Scientist: The target is a Holliday junction resolvase from TACK group archaea: MPNTRYRKGYRFEVRVRKFLEGLGYKVFRSAGSKPLDLIAFSRDRIFFIECKVRVNRSTLKRSGSRIIELARGTNAKPLIAFRDENNKIRFYDPVENREYTIPYIRSIDKYI

The starting nanobody, numbered sequentially along its chain: EVQLVESGGGLVQAGGSLRLSCVASGITIGNHLVAWYRQPPGNERDWVATIIKIYIFYADSVKGRFTVSRDNAKNTLYLQMNSLEPEDTATYYCWDNNRNIWGQGTLVTVSS

This is the structural model for those sequences.
């Protein structure tokens, strides 16, 4: 069994995946040694998502720089998913340095 | 002018293999999200597989049988289809997310 810290990270990632699927996105974990946690996409939107259970300014800056580089050369929007003080899932946009709200996709099943 | 052209479809017996190609012109597909879809006769278009940068994702129904690859020098997306089943019978389309462009499709028929 994974240790408690590993299990918390995995469970948060699963929560984020389920949250995004509920918004209508196809969501996948990256495989193997690849540094990206999740990719979410629909017909017209693509997100590269790093999942962090806890964040501070240093974590956001470091993870932000990494996820921006991973998205370079693509039309994916890099985001950091984190848990706020009320245990809600939030997303940070490291390019615009602000919180981001992921839109609901009503017609995703027609093309994805 | 911008277009995607699929080829390589045809009639094949169950258990057989086919390789589909999707050649892009007027755009560079590069690291952008490009995907394979299929439309079985009388049914809606279904997602098959997606590639973005180095990340590749498959529908559960094709995992282990289909392989996506991209040749950026030829601006071409490939779908290698192995262990074909009659349920794989469909018109196969490629799609470029960045420009929201579809090809005309190539018909694959898998006989029992």
């Amino acid at each position: 069994m994974p240790n408690t810290r590993y299990r918390k990270g995995y469970r948060f990632e699963v929560r984020v995946r389920k949250f995004l699927e509920g918004l209508g996105y196809k969501v996948f974990r990256s495989a193997g040694s690849k540094p990206l946690d999740l990719i979410a996409f629909s017909r017209d939107r693509i997100f590269f998502i790093e999942c962090k259970v806890r964040v501070n300014r240093s974590t956001l800056k470091r993870s932000g720089s990494r996820i921006i580089e991973l998205a370079r050369g693509t039309n994916a929007k890099p985001l950091i998913a984190f848990r706020d003080e009320n245990n809600k899932i939030r997303f940070y946009d490291p390019v615009e340095n602000r919180e981001y709200t992921i839109p609901y996709i009503r017609s995703i099943d027609k093309y994805i | 002018e911008v277009q995607l052209v699929e080829s390589g479809g045809g009639l094949v017996q169950a258990g057989g293999s086919l390789r589909l190609s999707c050649v892009a012109s007027g755009i560079t597909i590069g690291n952008h999200l490009v995907a394979w879809y299929r439309q079985p006769p009388g049914n809606e278009r279904d997602w098959v597989a997606t590639i973005i940068k180095i990340y590749i994702f498959y529908a559960d129904s094709v995992k282990g049988r289909f392989t996506v690859s991209r040749d950026n020098a030829k601006n071409t997306l490939y779908l290698q289809m192995n262990s074909l089943e009659p349920e794989d019978t469909a018109t196969y389309y490629c799609w470029d997310n960045n420009r929201n462009i579809w090809g005309q499709g190539t018909l694959v028929t898998v006989s029992s």

Colleague: All structures and binding effects discussed here are inferred by computation, not observed.

Scientist: What does p.Phe57Glu do in the binder's CDR2?

Colleague: It ranks better and becomes the baseline. Phe57 lies against the target's Phe28 and Ile39, whereas glutamate touches only Phe28. Other binder residues settle in: Thr50 reaches Phe28, Ile52 reaches Ile39 and Trp95 reaches Phe41, although Trp47 leaves Phe28. Removing the ring may let them fit this hydrophobic surface more closely.

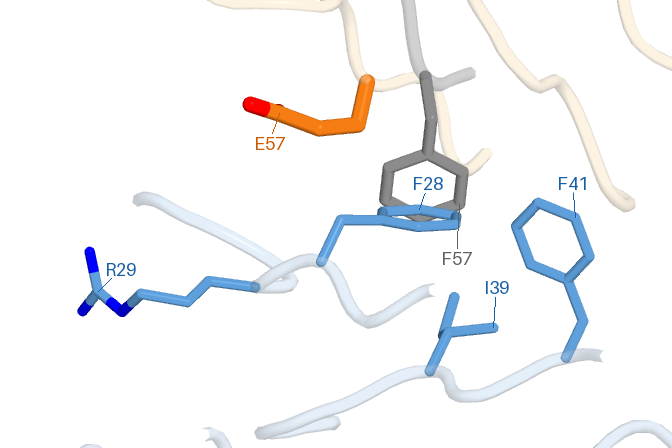
The p.Phe57Glu mutation near target Phe28, Ile39 and Phe41, with the old side chain gray, the new one orange and target residues blue. Throughout, dashed lines are the polar contacts of just the one model drawn; the text goes by what most predictions agree on, which may be fewer bonds.

Scientist: And p.Tyr55Met + p.Glu57Pro, both in CDR2?

Colleague: The modelled interface deteriorates. Tyr55 rests among the target's Ser30, Lys34, Leu36, Ile39 and Phe48. Methionine keeps the hydrophobic partners and adds Pro35, but loses Ser30 and Lys34. Proline still touches Phe28, while the binder's Thr50 and Ile52 lose some packing. Either the missing ring or a stiffer backbone could be responsible.

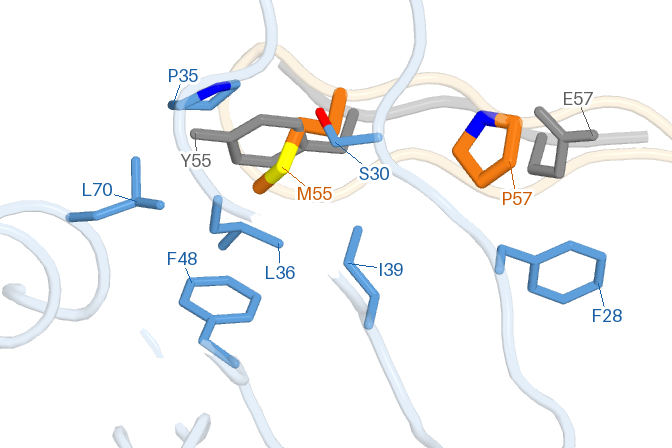
The p.Tyr55Met + p.Glu57Pro mutations near target Phe28, Leu36, Ile39 and Phe48.

Scientist: What about p.Lys53Arg + p.Asn98Asp, in CDR2 and CDR3?

Colleague: The calculation disfavors the pair. Like lysine, Arg53 hydrogen-bonds to the target backbone at Leu70 and Arg72 and lies against Thr74. Asp98 retains the hydrogen bond to the target's Asn75. The binder's Tyr55 slips off Phe48, but otherwise the contacts offer little explanation.

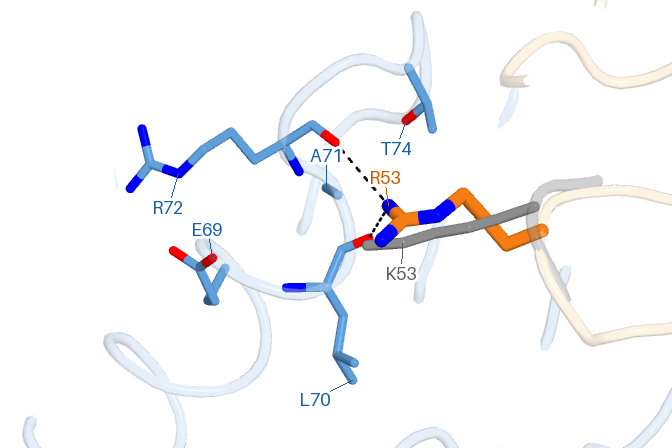
The p.Lys53Arg mutation beside target Leu70, Arg72 and Thr74.

Scientist: How does p.Ile52Thr fare?

Colleague: It ranks far worse, and no reliable bound arrangement emerges. In the baseline, this CDR2 isoleucine nestles against the target's Ile39, Ile46, Phe48 and Thr74. Threonine is also branched, but smaller and polar, so it probably underfills the site and brings a hydroxyl into greasy surroundings.

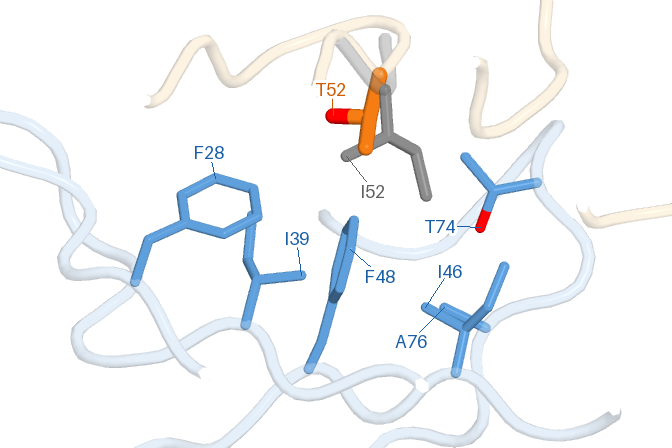
The p.Ile52Thr mutation, laid onto the baseline's pose, among target Ile39, Ile46, Phe48 and Thr74.

Scientist: What happens with p.Tyr55Asn + p.Asn98Pro?

Colleague: That combination is predicted to be harmful. Asn55 forms hydrogen bonds with the target's Ser30, Ser33 and Ala31 backbone, but gives up Lys34, Leu36 and Phe48. Pro98 touches the target's Asn75 without the former hydrogen bond. The new polar contacts may not repay the lost packing, though proline could share the blame.

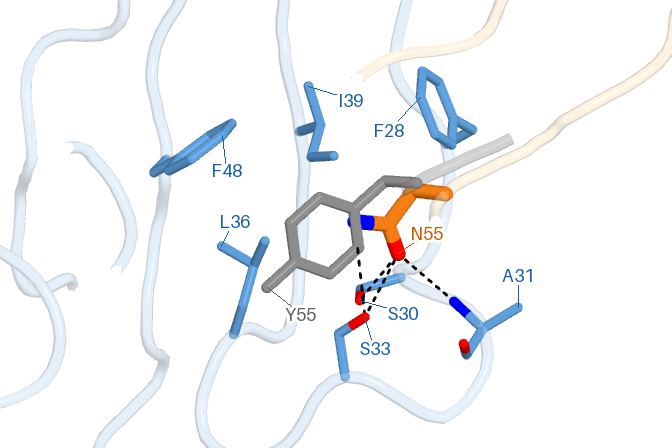
The p.Tyr55Asn mutation near target Ser30, Ala31, Ser33 and Ile39.

Scientist: And p.Asn97Gln + p.Asn98Arg, together in CDR3?

Colleague: The modelled interface improves greatly, and this mutant becomes the baseline. Gln97 preserves asparagine's hydrogen bonds to the target backbone at Ser42 and Arg43, along with its packing on Ile46, and also bonds to Asn75. Arg98 now leans on Asn75 instead of bonding to it. Glutamine's extra length plausibly lets it bridge both target loops, but the two mutations' contributions cannot be separated.

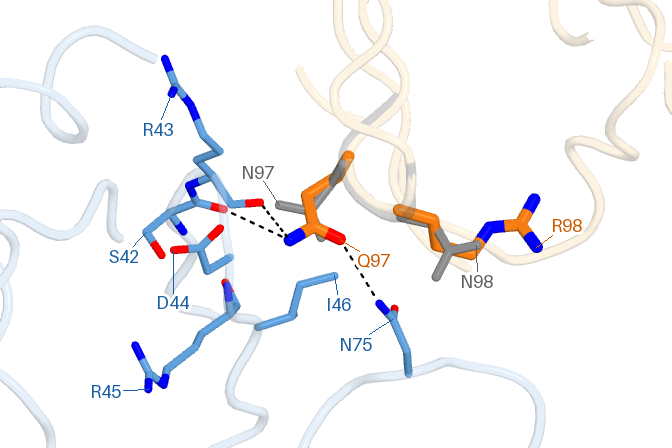
The p.Asn97Gln + p.Asn98Arg mutations near target Ser42, Arg43, Ile46 and Asn75.

Scientist: What comes of p.Leu33Met + p.Glu57Thr?

Colleague: The ranking is about the same, so the baseline stays. In CDR1, methionine covers the target's Phe41 and Ile46 just as leucine does, and Thr57 still meets Phe28. The binder's Thr50 and Ile52 shed some packing, and framework Tyr37 loses a hydrogen bond to the backbone of target Ile112. A flexible hydrophobic chain seems an adequate substitute at 33.

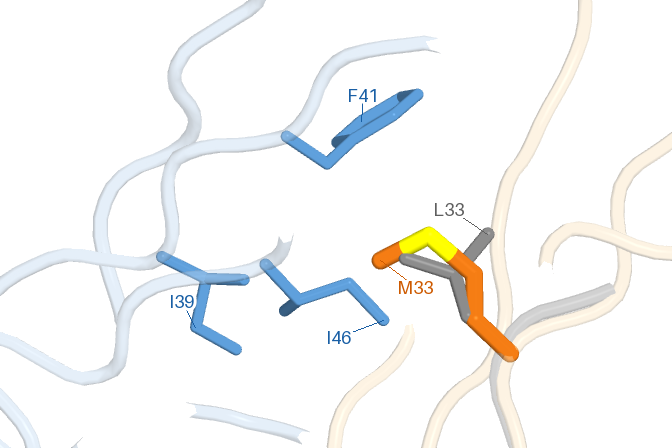
The p.Leu33Met mutation beside target Ile39, Phe41 and Ile46.

Scientist: Does p.Thr28Ile in CDR1 change anything?

Colleague: It is predicted to be harmless but brings no gain, and is not kept. Neither side chain has a lasting contact with the target, so the added hydrophobic surface has no partner. Elsewhere, the backbone of binder Ile54 gains a hydrogen bond to Lys34, while Tyr37 loses its bond to Ile112.

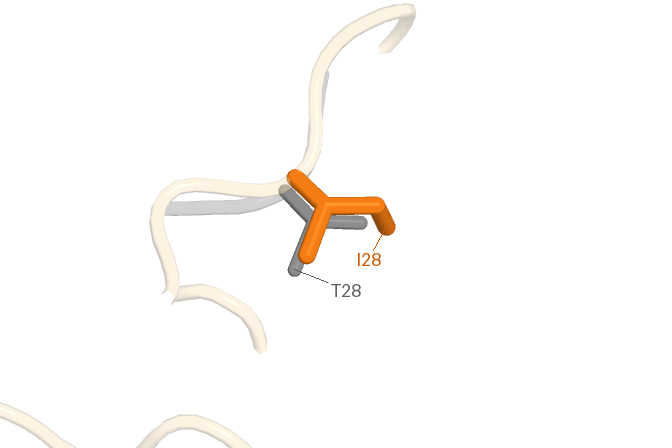
The p.Thr28Ile mutation, with no target residue close enough to be drawn.

Scientist: What about p.Tyr55Arg + p.Asn100Asp?

Colleague: This mutant ranks worse. Arg55 hydrogen-bonds to the target's Ser30 and Ser33 and retains Leu36 and Ile39, but leaves Lys34 and Phe48. In CDR3, Asp100 adds a salt bridge to the target's Arg43, which asparagine only rests against. That attraction may be too little to offset replacing the ring with a charged group.

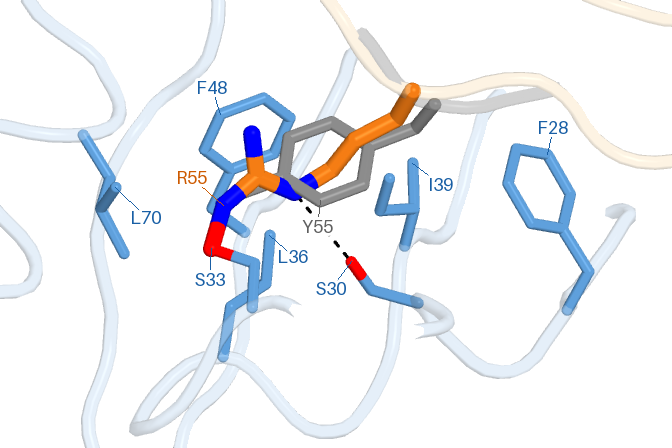
The p.Tyr55Arg mutation near target Ser30, Ser33, Leu36, Ile39 and Phe48.

Scientist: And p.Tyr55Phe + p.Arg98Lys?

Colleague: The calculation is essentially indifferent, and the baseline stands. Phe55 keeps all of tyrosine's target partners, suggesting that the ring matters more than the hydroxyl. Lys98 only grazes the target's Asn75, so arginine's closer contact there seems dispensable in this combination.

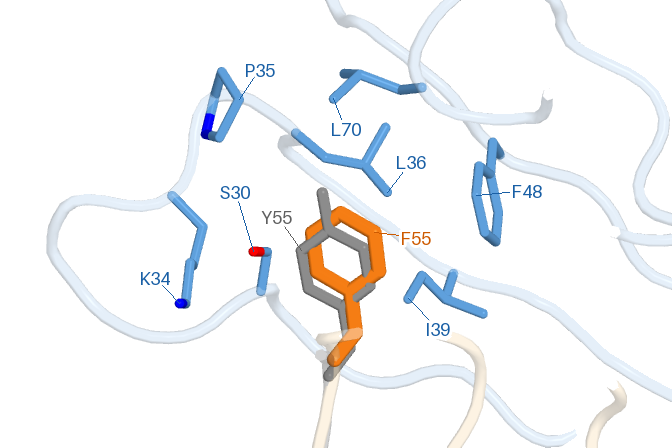
The p.Tyr55Phe mutation among target Ser30, Lys34, Leu36, Ile39 and Phe48.

Scientist: How does p.Leu33Phe + p.Tyr55Leu turn out?

Colleague: The modelled interface deteriorates. Phe33 still meets the target's Phe41 and Ile46, and Leu55 loses only Ser30. However, the binder's Thr50 comes away from Phe28 and Phe41, and Ile52 from Ile39, despite added contacts for Trp47 and Lys53. Extra bulk at 33 or a poorer fit at 55 might disturb the neighboring packing.

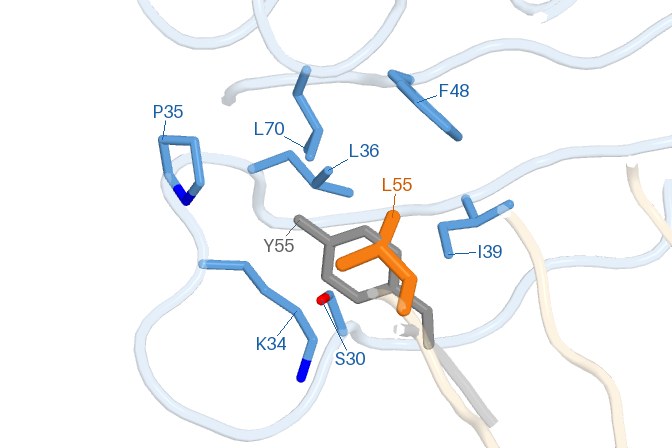
The p.Tyr55Leu mutation among target Lys34, Leu36, Ile39 and Phe48.

Scientist: What does p.Leu33Tyr do by itself?

Colleague: It is strongly disfavored, and the calculation cannot place the binder with confidence. Leucine sits against the target's Phe41 and Ile46. A rigid ring tipped with a hydroxyl may be too long and polar for that spot, though there are no trustworthy new contacts to confirm this.

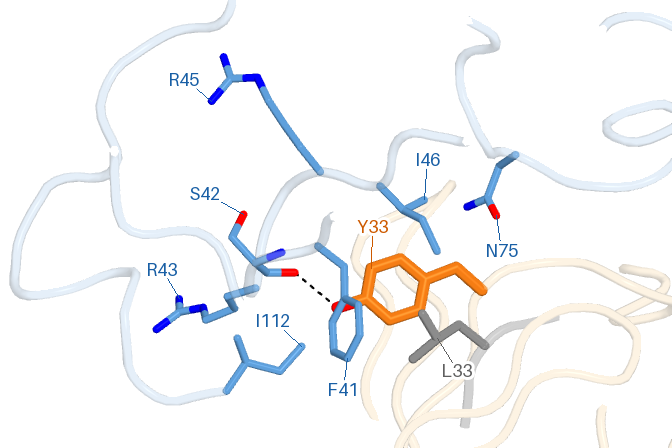
The p.Leu33Tyr mutation near target Phe41, Arg43 and Ile46.

Scientist: And next door, p.His32Gln?

Colleague: The ranking hardly moves, so histidine stays. His32 lies against the target's Thr74, whereas glutamine hydrogen-bonds to the backbone of Gly73. It looks like an even trade along the same target loop.

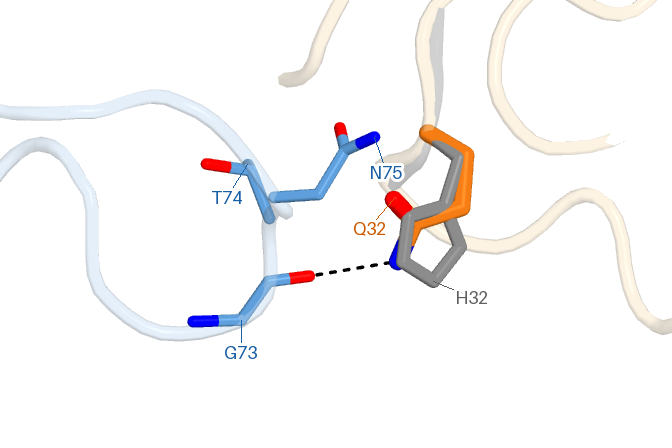
The p.His32Gln mutation beside target Gly73, Thr74 and Asn75.

Scientist: What about p.Tyr55Lys alone?

Colleague: It is predicted to be harmful. Lysine hydrogen-bonds to the target's Ser33 and Ala31 backbone and still touches Ile39, but abandons Ser30, Lys34, Leu36 and Phe48. Here the loss belongs to position 55 alone, supporting the inference that polar bonds are a poor substitute for the ring's broad packing.

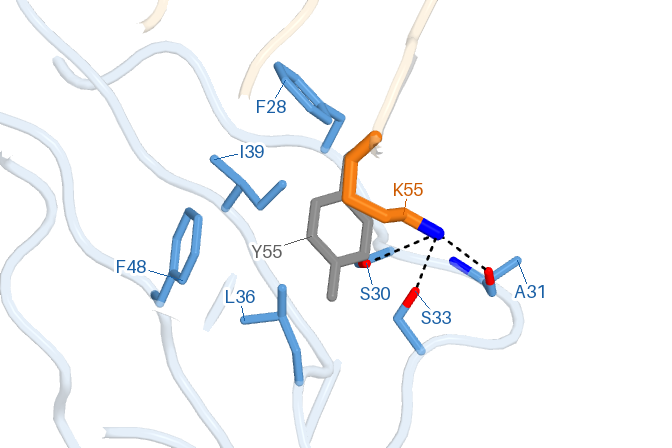
The p.Tyr55Lys mutation near target Ala31, Ser33, Ile39 and Phe48.

Scientist: How does p.Leu33Ile + p.Ile54Thr compare?

Colleague: It ranks far worse. Ile33 keeps the target's Ile46 but loses Phe41, and in CDR2, Thr54 lacks even isoleucine's faint contact with Lys34. The binder's Gln97 also loses its bond to the Arg43 backbone, while His32 and Tyr37 lose contacts and Trp47 and Tyr55 gain some. Branching nearer the backbone may fit badly at 33, but Thr54 could contribute too.

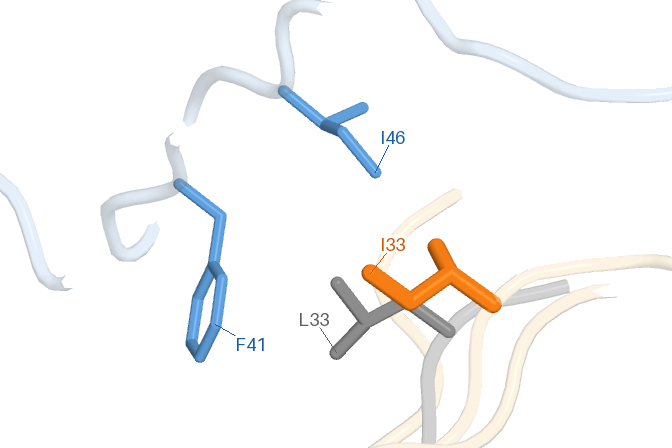
The p.Leu33Ile mutation beside target Phe41 and Ile46.

Scientist: What happens with p.Ile56Lys + p.Glu57Gly in CDR2?

Colleague: The calculation favors this mutant, which becomes the baseline. Ile56 only brushes the target's Phe28, and lysine is similarly light on Phe28, Arg29 and Ser30. Gly57 loses most of glutamate's contact with Phe28. Meanwhile the binder's framework Trp47 settles onto Phe28 and Phe41, as His32 and Tyr37 let go of Thr74 and Ile112. Glycine may make room for the tryptophan, but similar Trp47 contacts appear in lower-ranked mutants, so they cannot fully explain the gain.

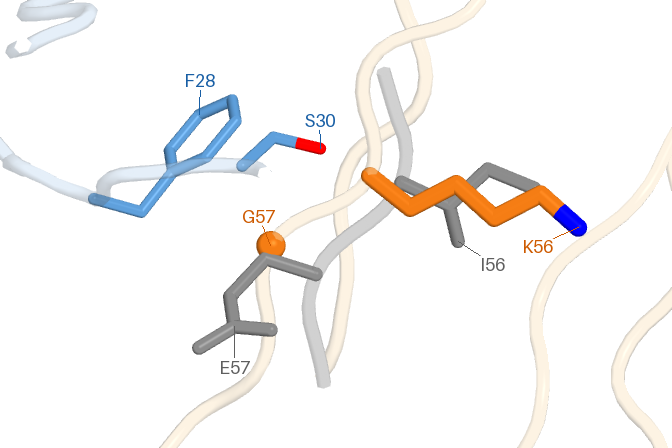
The p.Ile56Lys + p.Glu57Gly mutations near target Phe28 and Ser30.

Scientist: And p.Tyr55Phe + p.Trp95Phe?

Colleague: The predicted effect is about neutral, and neither mutation is kept. Phe55 preserves the ring's contacts and adds the target's Leu70. In CDR3, Phe95 trades tryptophan's packing on Phe41 and Arg43 for Ile112. The binder's Tyr37 and Asn100 gain hydrogen bonds to the target backbone at Ile112 and Arg43, respectively, which may compensate.

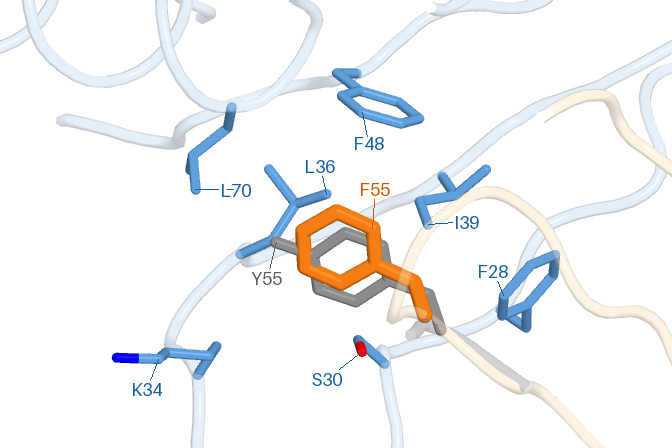
The p.Tyr55Phe mutation among target Ser30, Leu36, Ile39, Phe48 and Leu70.

Scientist: Which design comes out best overall?

Colleague: The one carrying p.Ile56Lys + p.Glu57Gly + p.Asn97Gln + p.Asn98Arg, with position 57 having begun as phenylalanine. It ranks far better than the start, and its interface is predicted with confidence.

Its sequence is: EVQLVESGGGLVQAGGSLRLSCVASGITIGNHLVAWYRQPPGNERDWVATIIKIYKGYADSVKGRFTVSRDNAKNTLYLQMNSLEPEDTATYYCWDQRRNIWGQGTLVTVSS

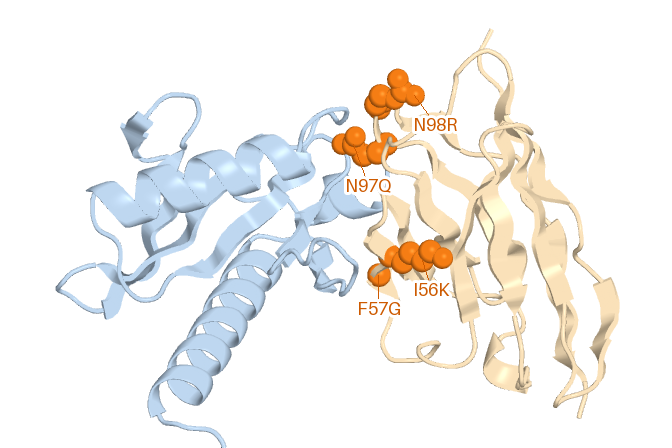
The whole final complex, with the target pale blue, the binder pale orange and side chains that differ from the start as orange spheres.

Scientist: So what does this target want from a binder?

Colleague: The predictions favor close hydrophobic coverage of its strand residues Phe28, Ile39, Phe41, Ile46 and Phe48. On the binder, that means isoleucine at 52, leucine or perhaps methionine at 33, and tyrosine or phenylalanine at 55, supported by Trp47, Thr50 and Trp95. Position 57 needs no ring, and does best as glycine alongside Lys56.

Around that patch, the favored design hydrogen-bonds to the target's backbone, with Lys53 reaching Leu70 and Arg72, and Gln97 reaching Ser42 and Arg43. Gln97 also bonds to Asn75, with arginine or lysine acceptable beside it at 98.

The predictions argue against a small polar residue at 52, tyrosine at 33 and, less certainly, phenylalanine or isoleucine there. Every mutant that drops the aromatic ring at 55 ranks worse, even when it gains hydrogen bonds or a salt bridge.